# Mutations in a minibinder designed against an archaeal HNH endonuclease

The target was an HNH endonuclease from Archaea.

Target sequence: MHKYKVPRQEEKCVICDRLRESESLYCKYHRLAYERLKSGYNEWRKRKKNITWSKYLDVVYNNKYTGKWIKEVIEGIRRGKHEGKT

Starting binder sequence: SLEEKVEKALEAMEEAIEEAKEKGISTGGFFPAILFKFSDDEEQEEIYEKLQKILKEGKSKKLISVILEKPEINEEEYQKFSEILGKKLKKALQ

Predicted complex (target, then binder):
Amino acid sequence: MHKYKVPRQEEKCVICDRLRESESLYCKYHRLAYERLKSGYNEWRKRKKNITWSKYLDVVYNNKYTGKWIKEVIEGIRRGKHEGKT
Amino acid sequence: SLEEKVEKALEAMEEAIEEAKEKGISTGGFFPAILFKFSDDEEQEEIYEKLQKILKEGKSKKLISVILEKPEINEEEYQKFSEILGKKLKKALQ
């Protein structure tokens, strides 16, 4: 008899059914998307220092060409499903 | 092949920069725009990683010039540039 482990809810990405990465609330792909979102904010701030995180997310989210995983991360942030929320 | 798609994506990005400059549209949104276009599926992630290596190694003069110039970002021009880039990338990666 072979035993196998089905991922539990707490072991899954807060956004999707993939397993979380170590020390993360996200799977690989949503973690990468989150990191890109943060990196893009830093690059934007270097060139337009008065943009807020909230406004930046709005601009990125409303862009037709922004990728699916980026938009899903933004949605999660807005609902309080994000890493490092204070 | 993946390598062909990376090459086509690079060409599309260079063409987008050229078109934006011809139209007087700021290229300041290049970095943010490219960060977001490759996040729909696993293949796009692989293409993105290879493109990042090419950028880091300085293998495109046109892209390097935009990175070094650090043009100012305006929300309206970001949307305009992102549309140019998005259309070209979509065609290149079909």

All structures and binding effects described here were predicted by a model, and experiments might show something different.

## E83->D

The sequence containing E83->D was predicted to bind about as tightly as the starting design. In the binder's fifth helix, E83 had only grazed target Y65. The shorter aspartate rested against that ring and hydrogen-bonded to target N63. Elsewhere, binder E42 gained a hydrogen bond to target Y29, and binder E75 met target K55. These additions brought no clear benefit, so the starting sequence remained the working design.

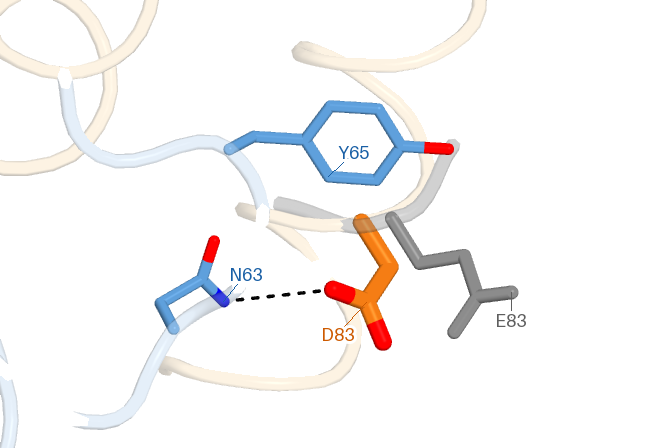
E83->D beside target N63 and Y65, with the old side chain in gray, the new one in orange and target residues in blue. The close-ups each come from a single predicted structure, whose polar contacts are dashed; only those that persist from model to model count as bonds in the text.

## E49->M

For the E49->M candidate, binding was expected to be on par with the working design's. Neither glutamate nor methionine made a lasting contact with the target from this position in the third helix, so the added hydrophobic surface probably had no partner. The backbone of binder G28 gained a hydrogen bond to target R47, but the mutation was not kept.

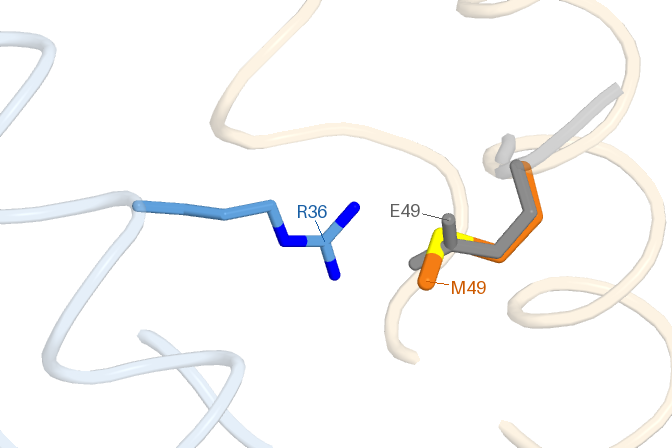
E49->M, shown with target R36.

## Y78->R

Predicted binding with Y78->R worsened sharply. From the fifth helix, the tyrosine had lain against target W44, V59 and N63. Arginine retained only W44, and binder E75 also lost its contact with target V59. A flexible, charged side chain was probably a poor substitute for an aromatic ring on this largely hydrophobic patch, and the tyrosine stayed.

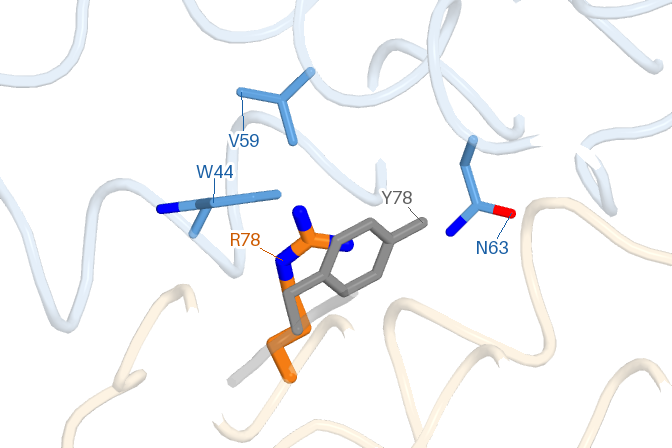
Y78->R, shown with target W44, V59 and N63.

## P71->R

The sequence containing P71->R bound with essentially unchanged tightness in the model. Proline and arginine alike only brushed target R47 from this binder loop, suggesting that the rigid proline ring was dispensable. A new contact elsewhere, between binder K87 and target Y65, made no evident difference, and the candidate was set aside.

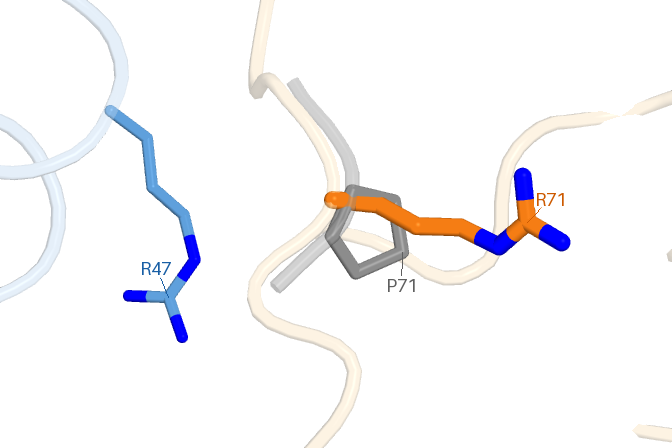
P71->R, shown with target R47.

## K70->D

The K70->D candidate was expected to bind about as well as the working design. The lysine, in the same loop, had rested against target R47, whereas aspartate formed a salt bridge with it. Pairing charges means stripping some of their water, a cost that may have cancelled the attraction here. The mutation was not adopted.

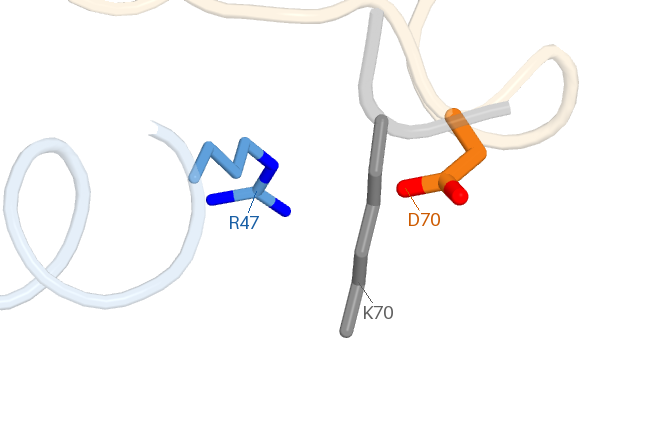
K70->D, shown with target R47.

## K87->W

Computed binding with K87->W held steady. This residue of the fifth helix made only glancing contact with target Y65, and the large indole ring engaged it no more closely than lysine had. Binder E75 picked up a contact with target K55, again without clear benefit, and the working design was unchanged.

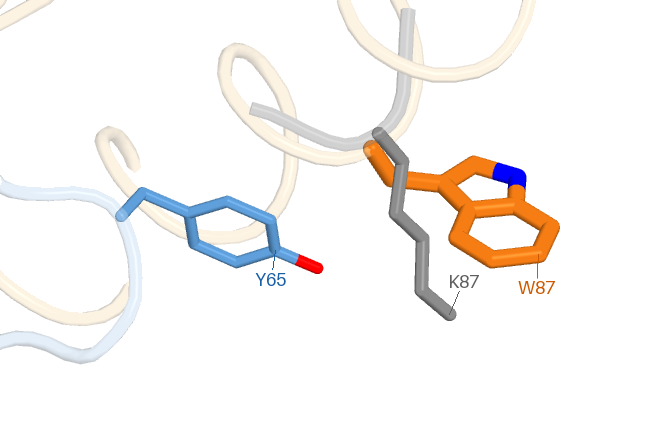
K87->W, shown with target Y65.

## F31->L

The sequence containing F31->L was predicted to bind with much the same tightness. In the second helix, phenylalanine had skimmed target E43 and R47, while leucine settled against E43. An aliphatic side chain thus appeared to serve as well as the aromatic one, but it offered no advantage and F31 was retained.

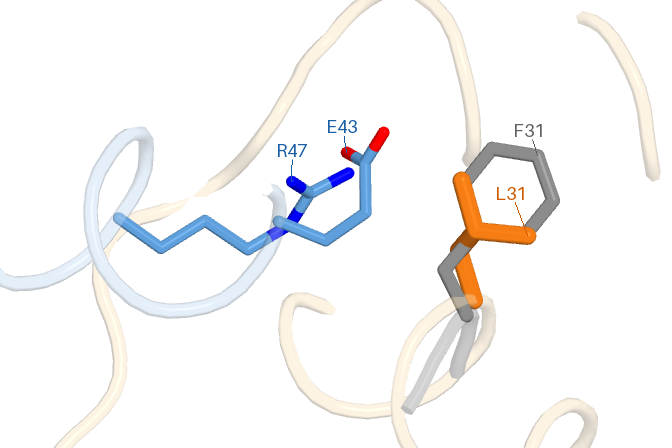
F31->L, shown with target E43 and R47.

## F36->L

For the F36->L candidate, binding was expected to be stronger than the working design's. At the end of the second helix, phenylalanine had sat among target L37, Y56, V60, T66 and I70. Leucine kept L37, V60 and I70, along with the backbone hydrogen bond to target G67. Meanwhile, the backbone of binder G28 bonded to target R47, and binder P32 reached target E43.

Although leucine touched less of this hydrophobic pocket, its smaller size may have let the helix seat more comfortably. The candidate became the working design.

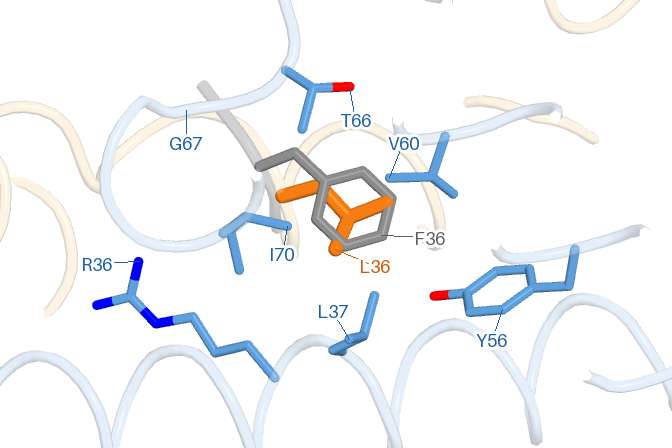
F36->L, shown with target L37, Y56, V60, T66, G67 and I70.

## P71->E

Predicted binding with P71->E worsened greatly. The loop proline had made only slight contact with target R47, and the mutant could not be placed reliably on the target, so no contacts were available to explain the loss. Arginine had been tolerated here before F36->L, which argued against a simple need for proline. The mutation was discarded.

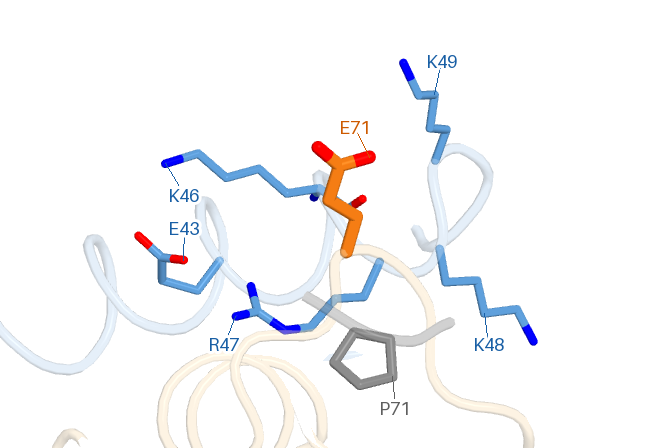
P71->E laid onto the earlier design's pose, with target E43, K46, R47, K48 and K49.

## D40->Y

The sequence containing D40->Y was modelled as binding about as tightly as the working design. In the loop after the second helix, aspartate had hydrogen-bonded to the backbone of target K68. Tyrosine bonded instead to the backbone of target Y65 and T66 and lay along G67 and K68. Binder S39 gained contact with target I70, but binder F38 lost its backbone hydrogen bond to target R36. The gains and losses apparently balanced, and D40 stayed.

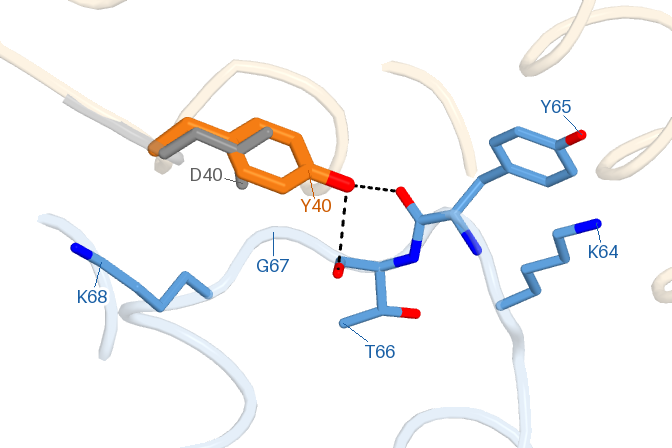
D40->Y, shown with target K64, Y65, T66, G67 and K68.

## G28->D

For the G28->D candidate, binding was expected to be weaker than the working design's. The loop glycine had made a backbone hydrogen bond to target R47, whereas aspartate hardly reached that residue despite their opposite charges. Binder P32 also lost target E43, and a new hydrogen bond from binder K37 to the backbone of target Y65 did not compensate. Glycine may have allowed a backbone shape that aspartate could not easily adopt, and it was retained.

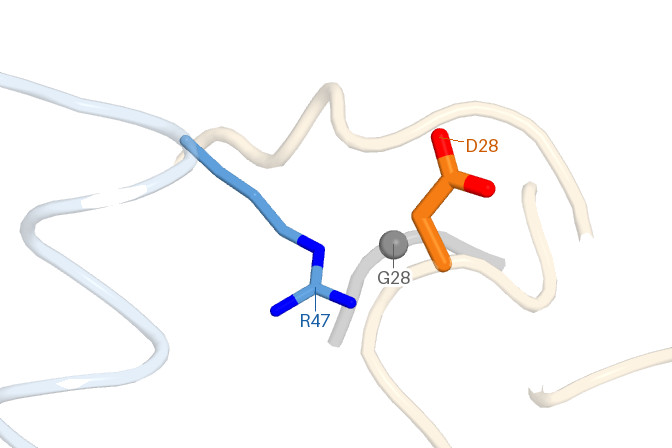
G28->D, shown with target R47.

## Y78->L

Modelled binding with Y78->L fell steeply. In the working design the tyrosine touched target W44 and V59, but leucine reached only W44. Binder Q79 lost its hydrogen bond to target N63 and binder P32 lost target E43, although binder S39 gained target I70. Since leucine and arginine had both fared badly, the position seemed to need the reach and flat shape of tyrosine, beyond hydrophobicity alone. Y78 was kept.

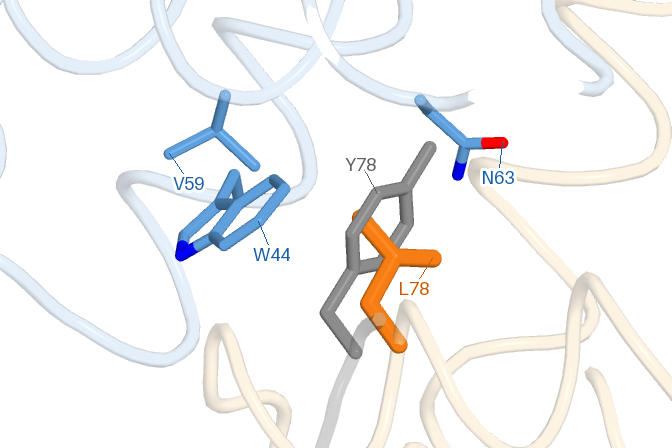
Y78->L, shown with target W44, V59 and N63.

## K70->Q

The sequence containing K70->Q was predicted to bind the target more tightly. Glutamine preserved the loop's contact with target R47 and extended it to K46. Binder K37 also gained a hydrogen bond to the backbone of target Y65, and binder Q79 settled against target N63.

Removing a positive charge beside these basic residues may have helped. However, aspartate had also removed it, on the starting design, without benefit, so the length and neutrality of glutamine probably mattered too. The mutation joined F36->L in the working design.

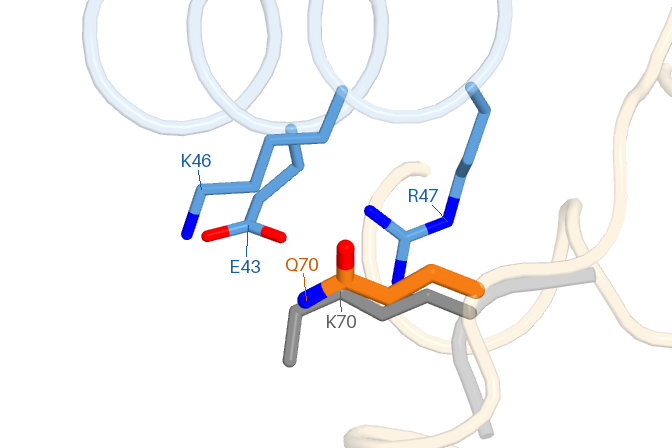
K70->Q, shown with target E43, K46 and R47.

## K37->M

The K37->M candidate was expected to bind more strongly than the working design. Just beyond the second helix, lysine had hydrogen-bonded to the backbone of target Y65. Methionine lay against Y65 instead, while the backbone bond to target R36 persisted. Binder S39 gained a backbone hydrogen bond with target K68 but stopped packing against W69, and binder E83 formed a salt bridge with target K64.

A flexible, nonpolar side chain plausibly suited the tyrosine better, and it removed a positive charge near a lysine-bearing stretch of the target. The mutation was carried forward.

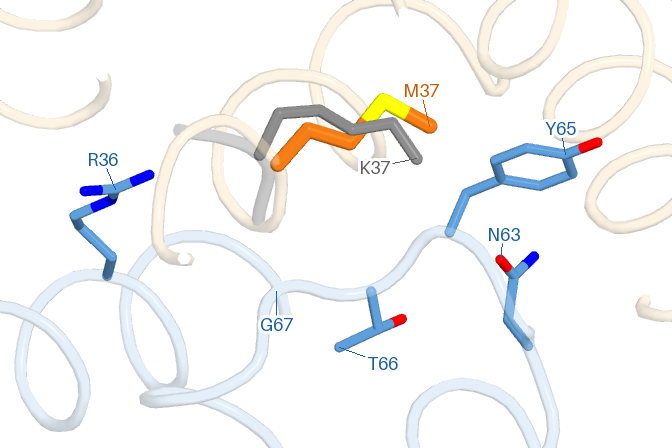
K37->M, shown with target R36, N63, Y65, T66 and G67.

## Q70->W

Predicted binding with Q70->W worsened severely. Glutamine had contacted target K46 and R47, whereas tryptophan kept only R47. Further away, binder P32 lost target R47, and backbone hydrogen bonds disappeared between binder L35 and target R36 and between binder S39 and target K68, although L35 now leaned on R36. These scattered losses suggested that the bulky ring had shifted the binder's seating. Glutamine was retained.

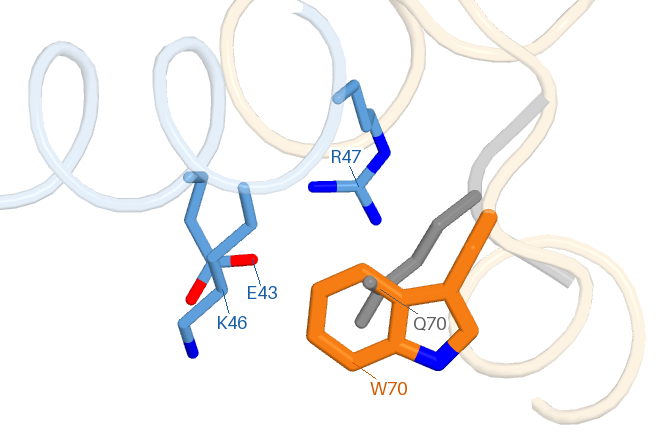
Q70->W, shown with target E43, K46 and R47.

## F31->H

The sequence containing F31->H bound far more loosely in the model. Phenylalanine by now rested against target E43, but histidine found no stable contact, and neighbouring binder P32 lost target R47. Given the earlier tolerance of leucine, this position in the second helix appeared to need a hydrophobic side chain more than a ring, perhaps to cover the aliphatic part of target E43. The mutation was rejected.

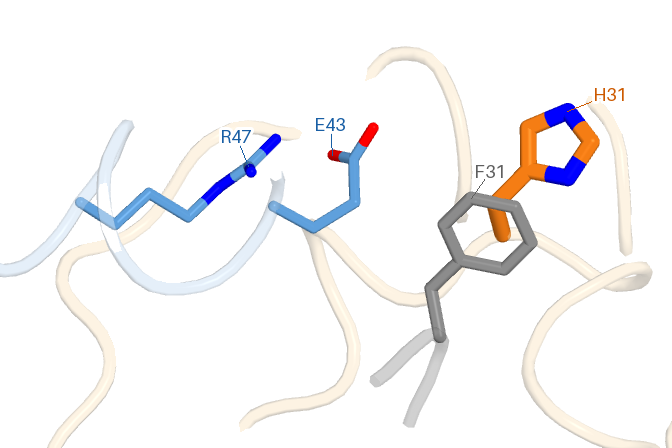
F31->H, shown with target E43 and R47.

## L36->I

For the L36->I candidate, binding was expected to match the working design's. Isoleucine kept the contact with target I70 and the backbone hydrogen bond to G67, while exchanging target L37 and V60 for T66. The pocket apparently accepted either branching pattern in an aliphatic side chain of this size, and leucine stayed.

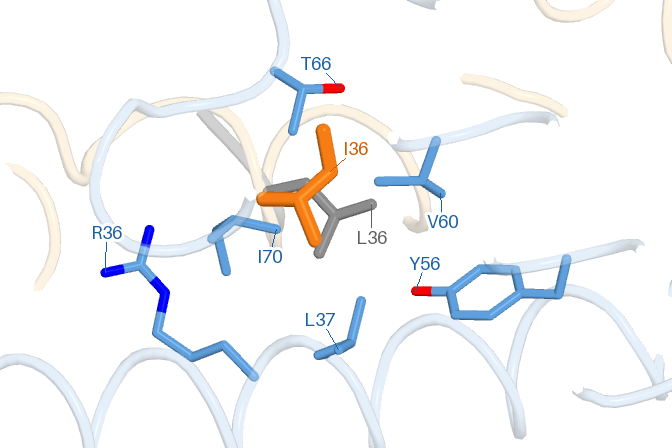
L36->I, shown with target L37, Y56, V60, T66 and I70.

## The design combining F36->L, K37->M and K70->Q

The best design carried F36->L, K37->M and K70->Q. It was predicted to bind far better than the starting design, and its interface was modelled with confidence.

Final binder sequence: SLEEKVEKALEAMEEAIEEAKEKGISTGGFFPAILLMFSDDEEQEEIYEKLQKILKEGKSKKLISVILEQPEINEEEYQKFSEILGKKLKKALQ

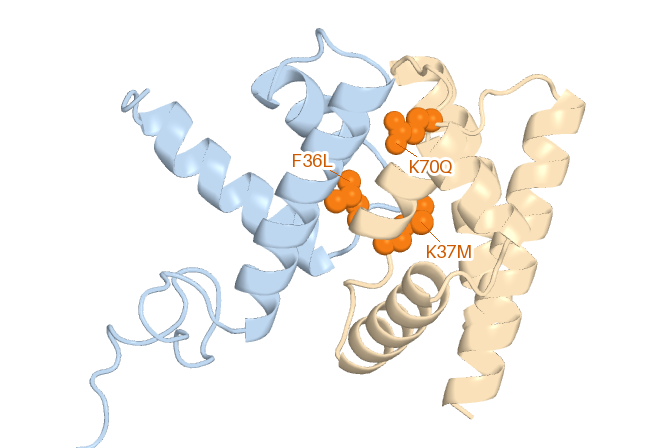
The whole final complex, with the target in pale blue, the binder in pale orange and the side chains that differ from the start as orange spheres.

## What the predictions favored against this target

The predictions favored a medium-sized aliphatic residue, leucine or isoleucine, at binder position 36, facing the pocket around target I70, and a tyrosine at position 78 spanning target W44 and V59. They also favored methionine at 37 against target Y65 and a hydrophobic phenylalanine or leucine at 31 against target E43. Near target K46 and R47, the preferred binder residues were glutamine at 70 and glycine at 28.

Polar contacts surrounded this packing in the final model. The backbone of binder L35 to S39 bonded to target R36, G67, K68 and W69, and binder Q79 and S82 bonded to target N63. Binder E45 and E83 formed salt bridges with target R36 and K64, respectively. The individual worth of these bonds was not isolated.

The mutations tried at binder positions 40, 49, 83 and 87 left predicted binding about the same, even when they added contacts. The choices to avoid, according to the predictions, were arginine or leucine at 78, histidine at 31, tryptophan at 70, glutamate at 71 and, less severely, aspartate at 28. In particular, none of the acidic residues introduced near target R47 improved predicted binding, suggesting that fit mattered more on that basic surface than opposite charge alone.